Mutating a nanobody against the transcriptional regulator MraZ

The target, MraZ from Bacillota: MLVGKYQNSIDAKGRMIVPAKFRDELGQKCIVSKAIDKCLEIHPMSEWERFMEKLSKLPTADPKARQLARHFYASAVEGEIDKQGRLTLPQELREYANIGKDLVTVGSYEKIEVWSKEEWDSSENTKEMDPSQLAESMMNYDF

The starting nanobody, numbered sequentially along the chain: EVQLVESGGGLVQAGGSLRLSCVASGIGSSLEAMAWYRQPPGNERDWVATILKAYIIYADSVKGRFTVSRDNAKNTLYLQMNSLEPEDTATYYCWDILRDIWGQGTLVTVSS

Structure prediction before any mutation:
Amino acid sequence: MLVGKYQNSIDAKGRMIVPAKFRDELGQKCIVSKAIDKCLEIHPMSEWERFMEKLSKLPTADPKARQLARHFYASAVEGEIDKQGRLTLPQELREYANIGKDLVTVGSYEKIEVWSKEEWDSSENTKEMDPSQLAESMMNYDF
Amino acid sequence: EVQLVESGGGLVQAGGSLRLSCVASGIGSSLEAMAWYRQPPGNERDWVATILKAYIIYADSVKGRFTVSRDNAKNTLYLQMNSLEPEDTATYYCWDILRDIWGQGTLVTVSS
Repeated sequence: MLVGKYQNSIDAKGRMIVPAKFRDELGQKCIVSKAIDKCLEIHPMSEWERFMEKLSKLPTADPKARQLARHFYASAVEGEIDKQGRLTLPQELREYANIGKDLVTVGSYEKIEVWSKEEWDSSENTKEMDPSQLAESMMNYDF
Repeated sequence: EVQLVESGGGLVQAGGSLRLSCVASGIGSSLEAMAWYRQPPGNERDWVATILKAYIIYADSVKGRFTVSRDNAKNTLYLQMNSLEPEDTATYYCWDILRDIWGQGTLVTVSS
């Protein structure tokens, strides 16, 4: 169970320190991909397999479902957390998420989101719905 | 430019085995992100297996009976189907996920 928010940074080689509370849940290997938002996702391997299953079960007659699968699969790379707890974020993914130096790392139960500090702050300042409205809207979806 | 051609379908008795092939051709073809789907008569396409690089996942209904493999030299994706049941009767399709290209399908009929 991945929960909590942490602020950290990325080094010149594109490596981030994975918060200690997340390392046991992630294990040594994980999957890094684009998110729907302008951020990255880090999945434990078991959660990635479950996510792949969900994507595979979407109706393939719907081109939006196929495009969604392609978004995640085309960007997915295997990451390895080293002995110092560092994970390399590939340059293409850092560019997608507008990652410079400062990061916000957020546990969202099944996965970790990695935001640039700027993108995180912008996302928080432009909330369009309060939590109750968000919860109600999600009752109509099965992702 | 990229084309997928499935083959290996046919009529088989319950408990039997078949191996399906999906040959990818054309410049830029690759087997990096592929899937097998099947369409039973009168139904929608059902997921069978997804392949992303080294990771392969299977639908619960085929786990332990079906195995995916690749021969990159021949640019061919295989689906080995063992312990076939009448419920496995369907047209089987391979899908190149990144290019959004499907094959034409190969029919598998499993008789009781």

All structures and binding outcomes here were predicted by computation, and none was measured.

1. The first variant combined p.Ala54Gly in the binder's CDR2 with p.Ile97Leu and p.Asp100Glu in CDR3, and predicted affinity fell sharply. Position 54 made no stable target contact before or after, and leucine lay against target Tyr73 as isoleucine had. Glutamate kept the salt bridge to target Arg66 and also paired with Arg70. These contacts did not explain the loss, and the starting design was retained.

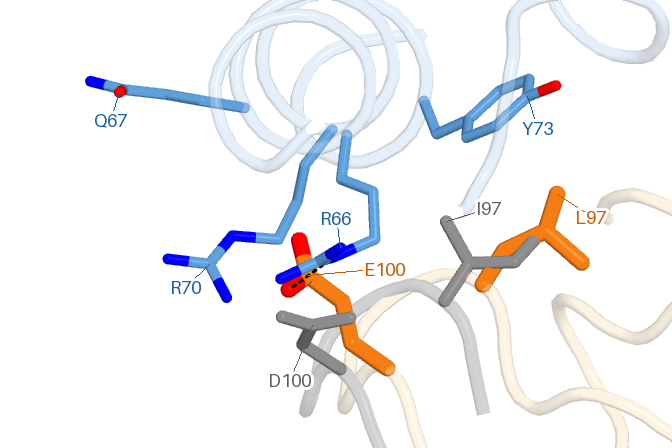
The mutations p.Asp100Glu and p.Ile97Leu, with old side chains in gray, new ones in orange, and target Arg66, Gln67, Arg70 and Tyr73 in blue. Throughout, dashed lines are the polar contacts of just the one model drawn; the text follows the consensus of the predictions, so the two can differ.

2. Pairing p.Ile57Lys in CDR2 with p.Asp100Tyr was computed to be highly unfavorable. Binder Ile57 had rested on Glu49, Met52 and Glu53 of a target helix, while binder Asp100 had paired with target Arg66. The variant could not be placed reliably on MraZ. Adding charge at a packing site or removing the acid from a salt bridge could each have contributed.

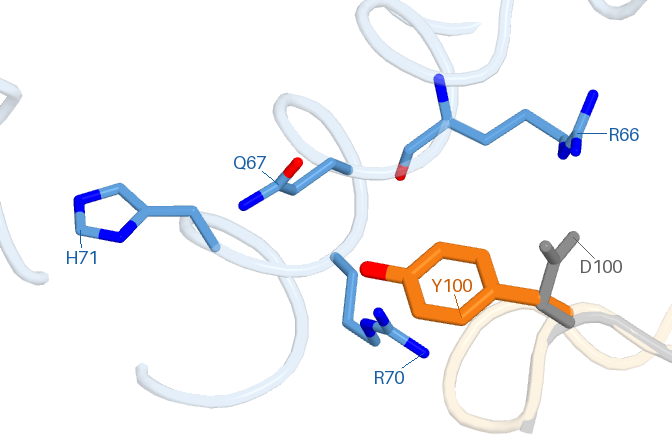
The mutation p.Asp100Tyr, overlaid on the earlier design's pose, with target Arg66, Gln67, Arg70 and His71.

3. With p.Asp100Glu alone, the nanobody was predicted to bind much worse. Its position on the target was uncertain, so the new contacts could not be read. Glutamate keeps aspartate's charge but is one methylene longer, which suggested that geometry mattered beside target Arg66.

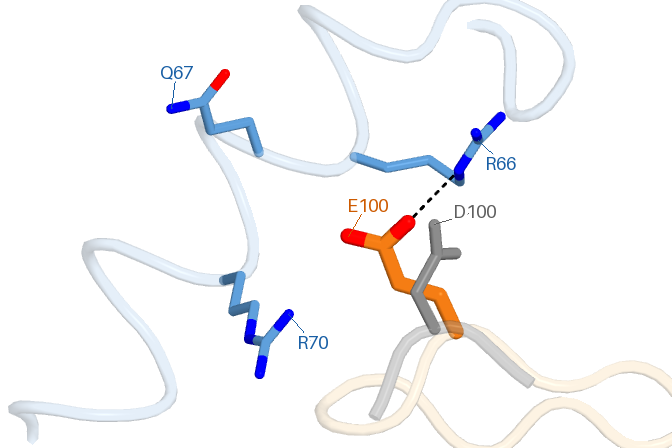
The mutation p.Asp100Glu beside target Arg66, Gln67 and Arg70.

4. On its own, p.Ile57Lys was predicted to be very harmful, and no dependable model of the complex emerged. Lysine might seem a natural partner for target Glu49 and Glu53, but isoleucine had packed against both and against Met52. A compact nonpolar side chain probably suited this surface better than a long, charged one.

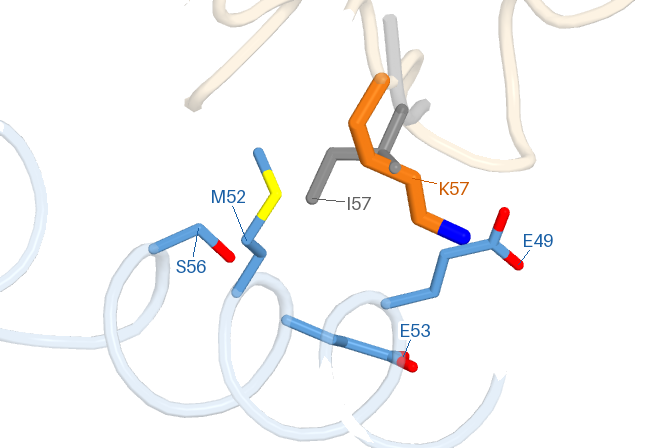
The mutation p.Ile57Lys with target Glu49, Met52, Glu53 and Ser56.

5. When p.Tyr55Ser in CDR2 accompanied p.Leu98Tyr in CDR3, predicted affinity rose. Binder Tyr55 had touched target Ile31 and Met45 and hydrogen-bonded to Glu78, whereas the small serine sat against target Met52. Binder Tyr98 kept leucine's contacts with target Tyr73 and Ala74, though this model lacked the backbone hydrogen bond to Arg70. Binder Asp100 gained packing against that arginine. Less bulk at 55 or a broader aromatic surface at 98 may have helped, and both mutations were carried forward in the best design so far.

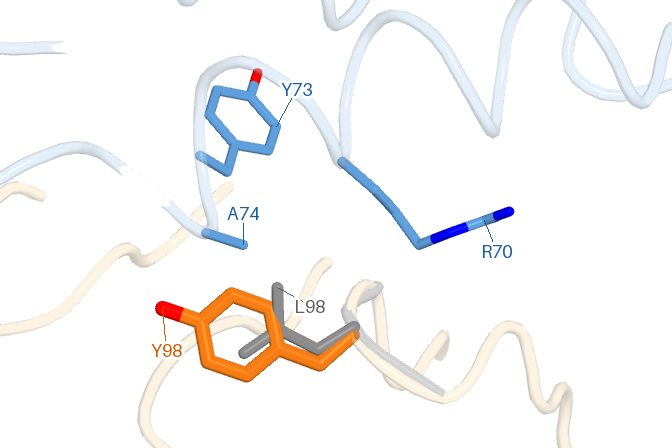
The mutation p.Leu98Tyr near target Arg70, Tyr73 and Ala74.

6. The combination of p.Leu52His in CDR2 with p.Tyr98Pro and p.Asp100Gly was computed to be strongly unfavorable. Binder Leu52 had contacted target Trp48, Met52 and Tyr73, binder Tyr98 had covered target Tyr73 and Ala74, and binder Asp100 had formed salt bridges with target Arg66 and Arg70. The new arrangement was too uncertain to interpret. Proline restricts the backbone and glycine cannot form a side-chain salt bridge, but the loss could not be assigned to any one mutation.

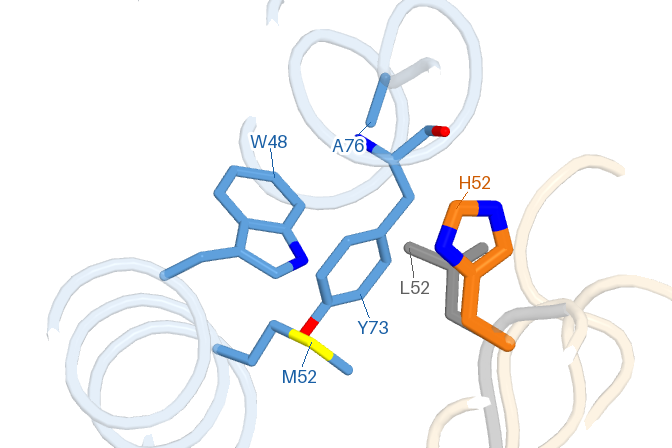
The mutation p.Leu52His, overlaid on the earlier design's pose, with target Trp48, Met52, Tyr73 and Ala76.

7. A variant carrying p.Leu52Phe and p.Ile97Lys was predicted to bind far worse, with no trustworthy placement on the target. Both original side chains had leaned on target Tyr73. A larger ring at 52 may have crowded this patch, or a charge at 97 may have suited it poorly.

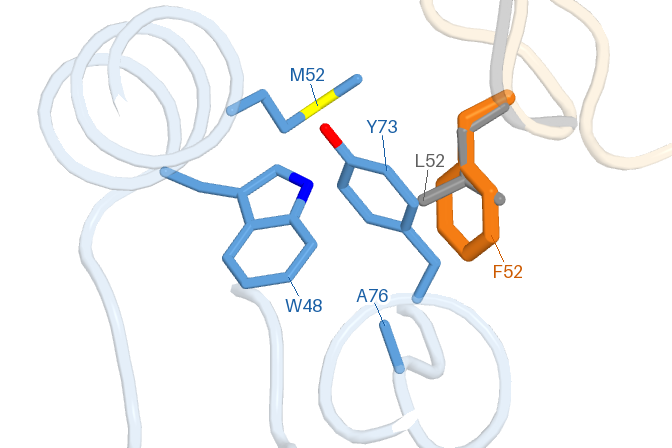
The mutation p.Leu52Phe, superimposed on the earlier design's pose, with target Trp48, Met52, Tyr73 and Ala76.

8. Together, the CDR2 mutations p.Lys53Leu, p.Ala54Ser and p.Ile57Val were predicted to be helpful. Position 53 exchanged a hydrogen bond to the backbone of target Ala76 for packing along Val77 and Glu78 in a target strand. Where alanine had made no lasting contact, binder Ser54 hydrogen-bonded to target Glu78 through both backbone and side chain. Valine preserved isoleucine's contacts with target Glu49, Met52 and Glu53. In the binder's framework, Lys63 gained a salt bridge to target Glu53, and binder Asp60 no longer sat close to that like charge. A better fit to the strand plausibly contributed, though no mutation was tested alone. This became the best design so far.

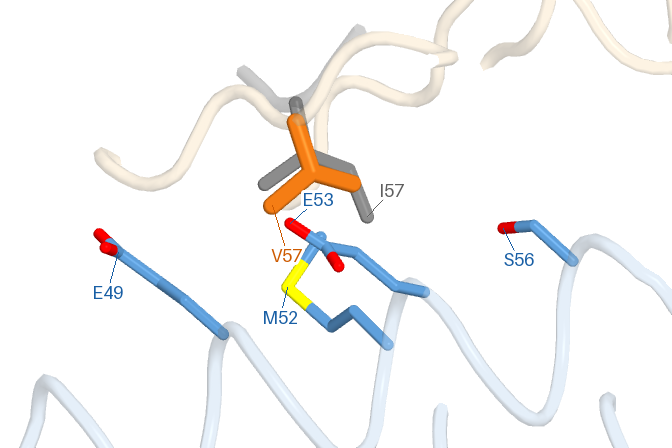
The mutation p.Ile57Val beside target Glu49, Met52, Glu53 and Ser56.

9. With p.Ser54Leu, predicted affinity fell. Leucine only grazed target Glu78, losing serine's hydrogen bonds, and neighboring binder Leu53 lost its contacts with target Val77 and Glu78. A small hydroxyl side chain at 54 therefore seemed to help hold the loop against the strand, and serine stayed.

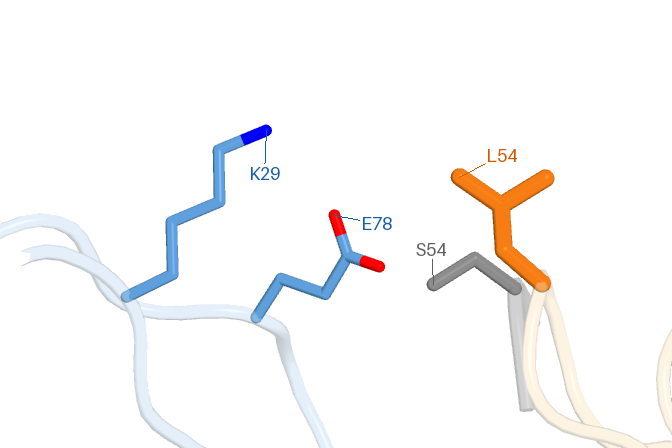
The mutation p.Ser54Leu with target Lys29 and Glu78.

10. Introducing p.Leu53Ile with p.Asp100Pro was predicted to be severely harmful, and the binding geometry was left unresolved. Binder Leu53 had lain along target Val77 and Glu78, where isoleucine's earlier branching might fit differently. Proline removed the acid that paired with target Arg66, a plausible cause given the earlier sensitivity of binder position 100.

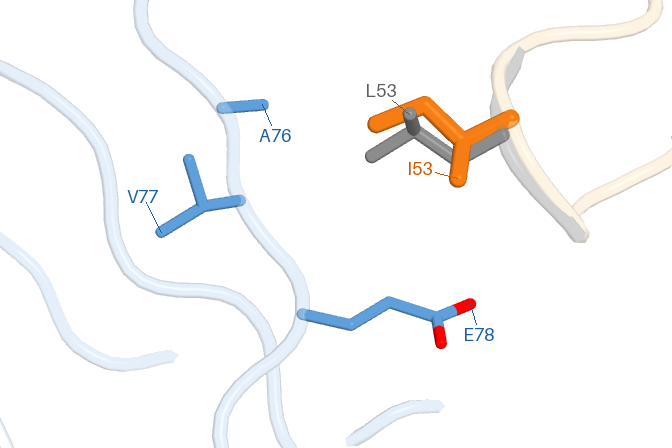
The mutation p.Leu53Ile near target Ala76, Val77 and Glu78.

11. After p.Leu52Glu and p.Leu53Phe were combined with p.Trp95Glu in CDR3, predicted affinity fell steeply. The original residues had rested, respectively, on target Trp48 and Tyr73, on Val77 and Glu78, and on Arg66. No reliable complex showed what replaced those contacts. Burying an acid beside aromatic rings or losing tryptophan's broad face could have been costly.

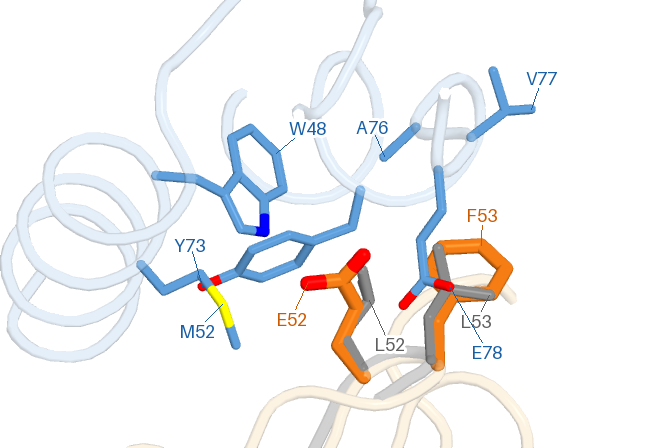
The mutations p.Leu52Glu and p.Leu53Phe, overlaid on the earlier design's pose, with target Trp48, Met52, Tyr73, Ala76, Val77 and Glu78.

12. The single mutation p.Val57Phe was computed to be very unfavorable, and the nanobody could not be positioned with confidence. Valine, like isoleucine before it, had fitted against target Glu49, Met52 and Glu53. Phenylalanine is also nonpolar, so its size or shape was the likely problem.

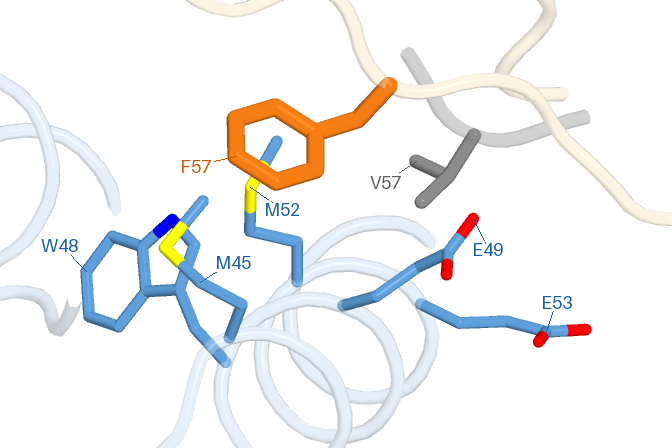
The mutation p.Val57Phe with target Met45, Trp48, Glu49, Met52 and Glu53.

13. As a set, p.Leu52Ile, p.Ser54Thr and p.Tyr98His were predicted to be harmless, with no clear gain. Binder Ile52 still touched target Tyr73 but traded Trp48 for Met52. Threonine kept a hydrogen bond to target Glu78, and histidine kept the backbone bond to target Arg70 and the contact with Ala74. Binder Leu53 and Trp95 also reached target Ala76 and Thr60, respectively. These similar side chains apparently did much the same work, and the best design so far was unchanged.

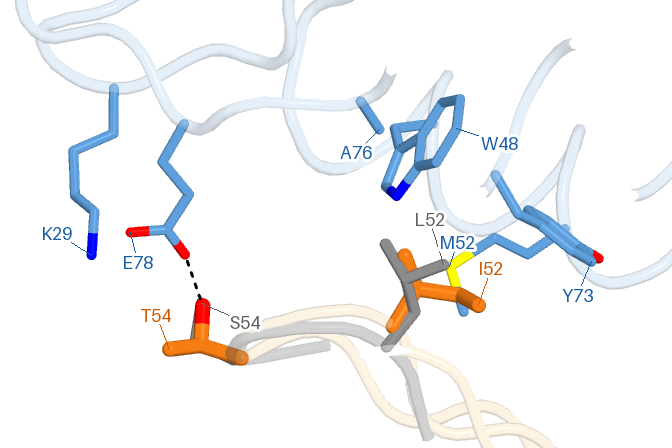
The mutations p.Leu52Ile and p.Ser54Thr with target Lys29, Trp48, Met52, Tyr73, Ala76 and Glu78.

14. The CDR2 variant with p.Thr50Glu and p.Leu52Val was predicted to bind worse. Glutamate kept threonine's hydrogen bond to target Ser56 and also bonded to Tyr73, but left Met52. Valine touched target Met52 and Tyr73 but not Trp48. Binder Leu53 and Trp95 again reached target Ala76 and Thr60, while binder Ile97 and Asp100 lost contacts with target Arg70. The cost of partly burying a charge may have outweighed the added hydrogen bond, and neither mutation was kept.

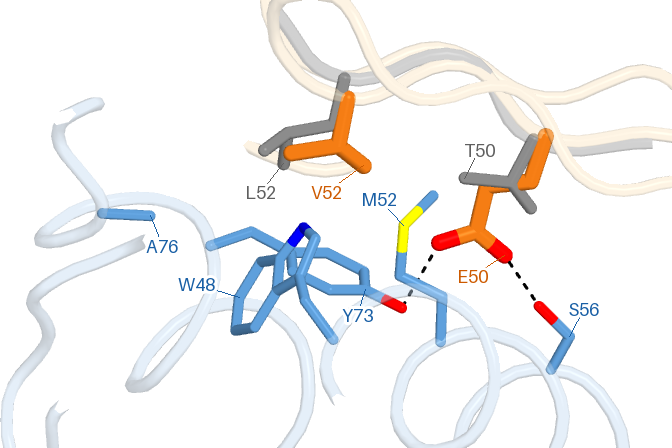
The mutations p.Thr50Glu and p.Leu52Val near target Trp48, Met52, Ser56, Tyr73 and Ala76.

15. Made alone, p.Leu52His was computed to be favorable and was retained. Histidine preserved leucine's packing against target Trp48 and Tyr73, reached Met52, and hydrogen-bonded to Trp48 and the backbone of Tyr73. Binder Tyr98 regained contact with target Tyr73, although binder Ile97 and Asp100 lost contacts with target Arg70. The imidazole ring probably suited this site because it could both pack and satisfy polar groups. This suggested that the loss in variant 6 arose from its other mutations or its different sequence background.

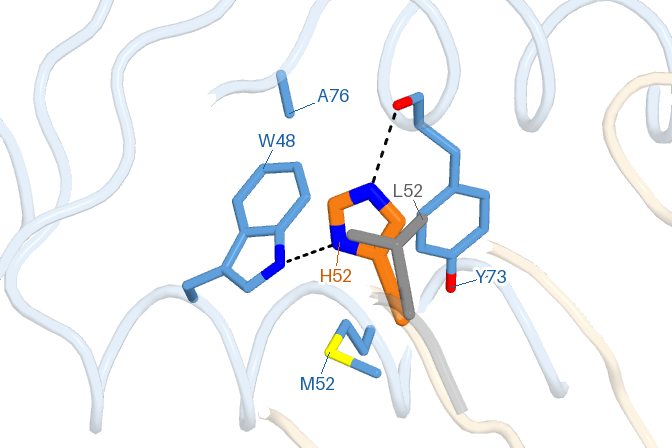
The mutation p.Leu52His with target Trp48, Met52, Tyr73 and Ala76.

The best design overall was variant 15, carrying p.Leu52His, p.Lys53Leu, p.Ala54Ser, p.Tyr55Ser, p.Ile57Val and p.Leu98Tyr. It was predicted to bind far better than the starting nanobody, and its interface was modelled with confidence.

Its sequence: EVQLVESGGGLVQAGGSLRLSCVASGIGSSLEAMAWYRQPPGNERDWVATIHLSSIVYADSVKGRFTVSRDNAKNTLYLQMNSLEPEDTATYYCWDIYRDIWGQGTLVTVSS

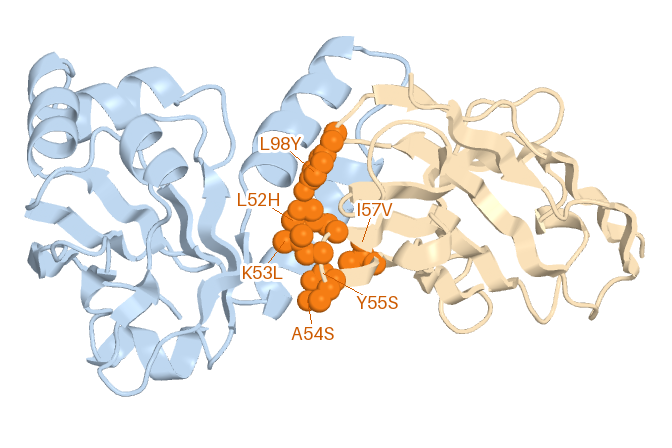
The whole final complex, with the target in pale blue, the binder in pale orange, and side chains that differ from the start as orange spheres.

Against MraZ, the predictions favored a CDR2 that combined close packing with well-placed hydrogen bonds. At binder position 52, histidine suited the patch formed by target Trp48, Met52 and Tyr73. Position 54 favored a small hydroxyl side chain facing target Glu78, and position 57 a compact, branched nonpolar one against the target helix. Binder Leu53, Ser55 and Tyr98 belonged to favorable combinations, though their separate contributions remained unknown.

In CDR3, the predictions favored keeping Asp100 opposite target Arg66, along with the packing surfaces of binder Trp95 and Ile97. Binder Thr50 and the framework residues Tyr37, Trp47, Lys63 and Trp102 completed the interface around target Glu53, Ser56, Lys57 and Thr60, though the framework was never mutated. The clearest choices to avoid in the binder were leucine at 54, lysine or phenylalanine at 57, and even the conservative glutamate at 100. Every variant that replaced binder Asp100 was predicted to bind far worse.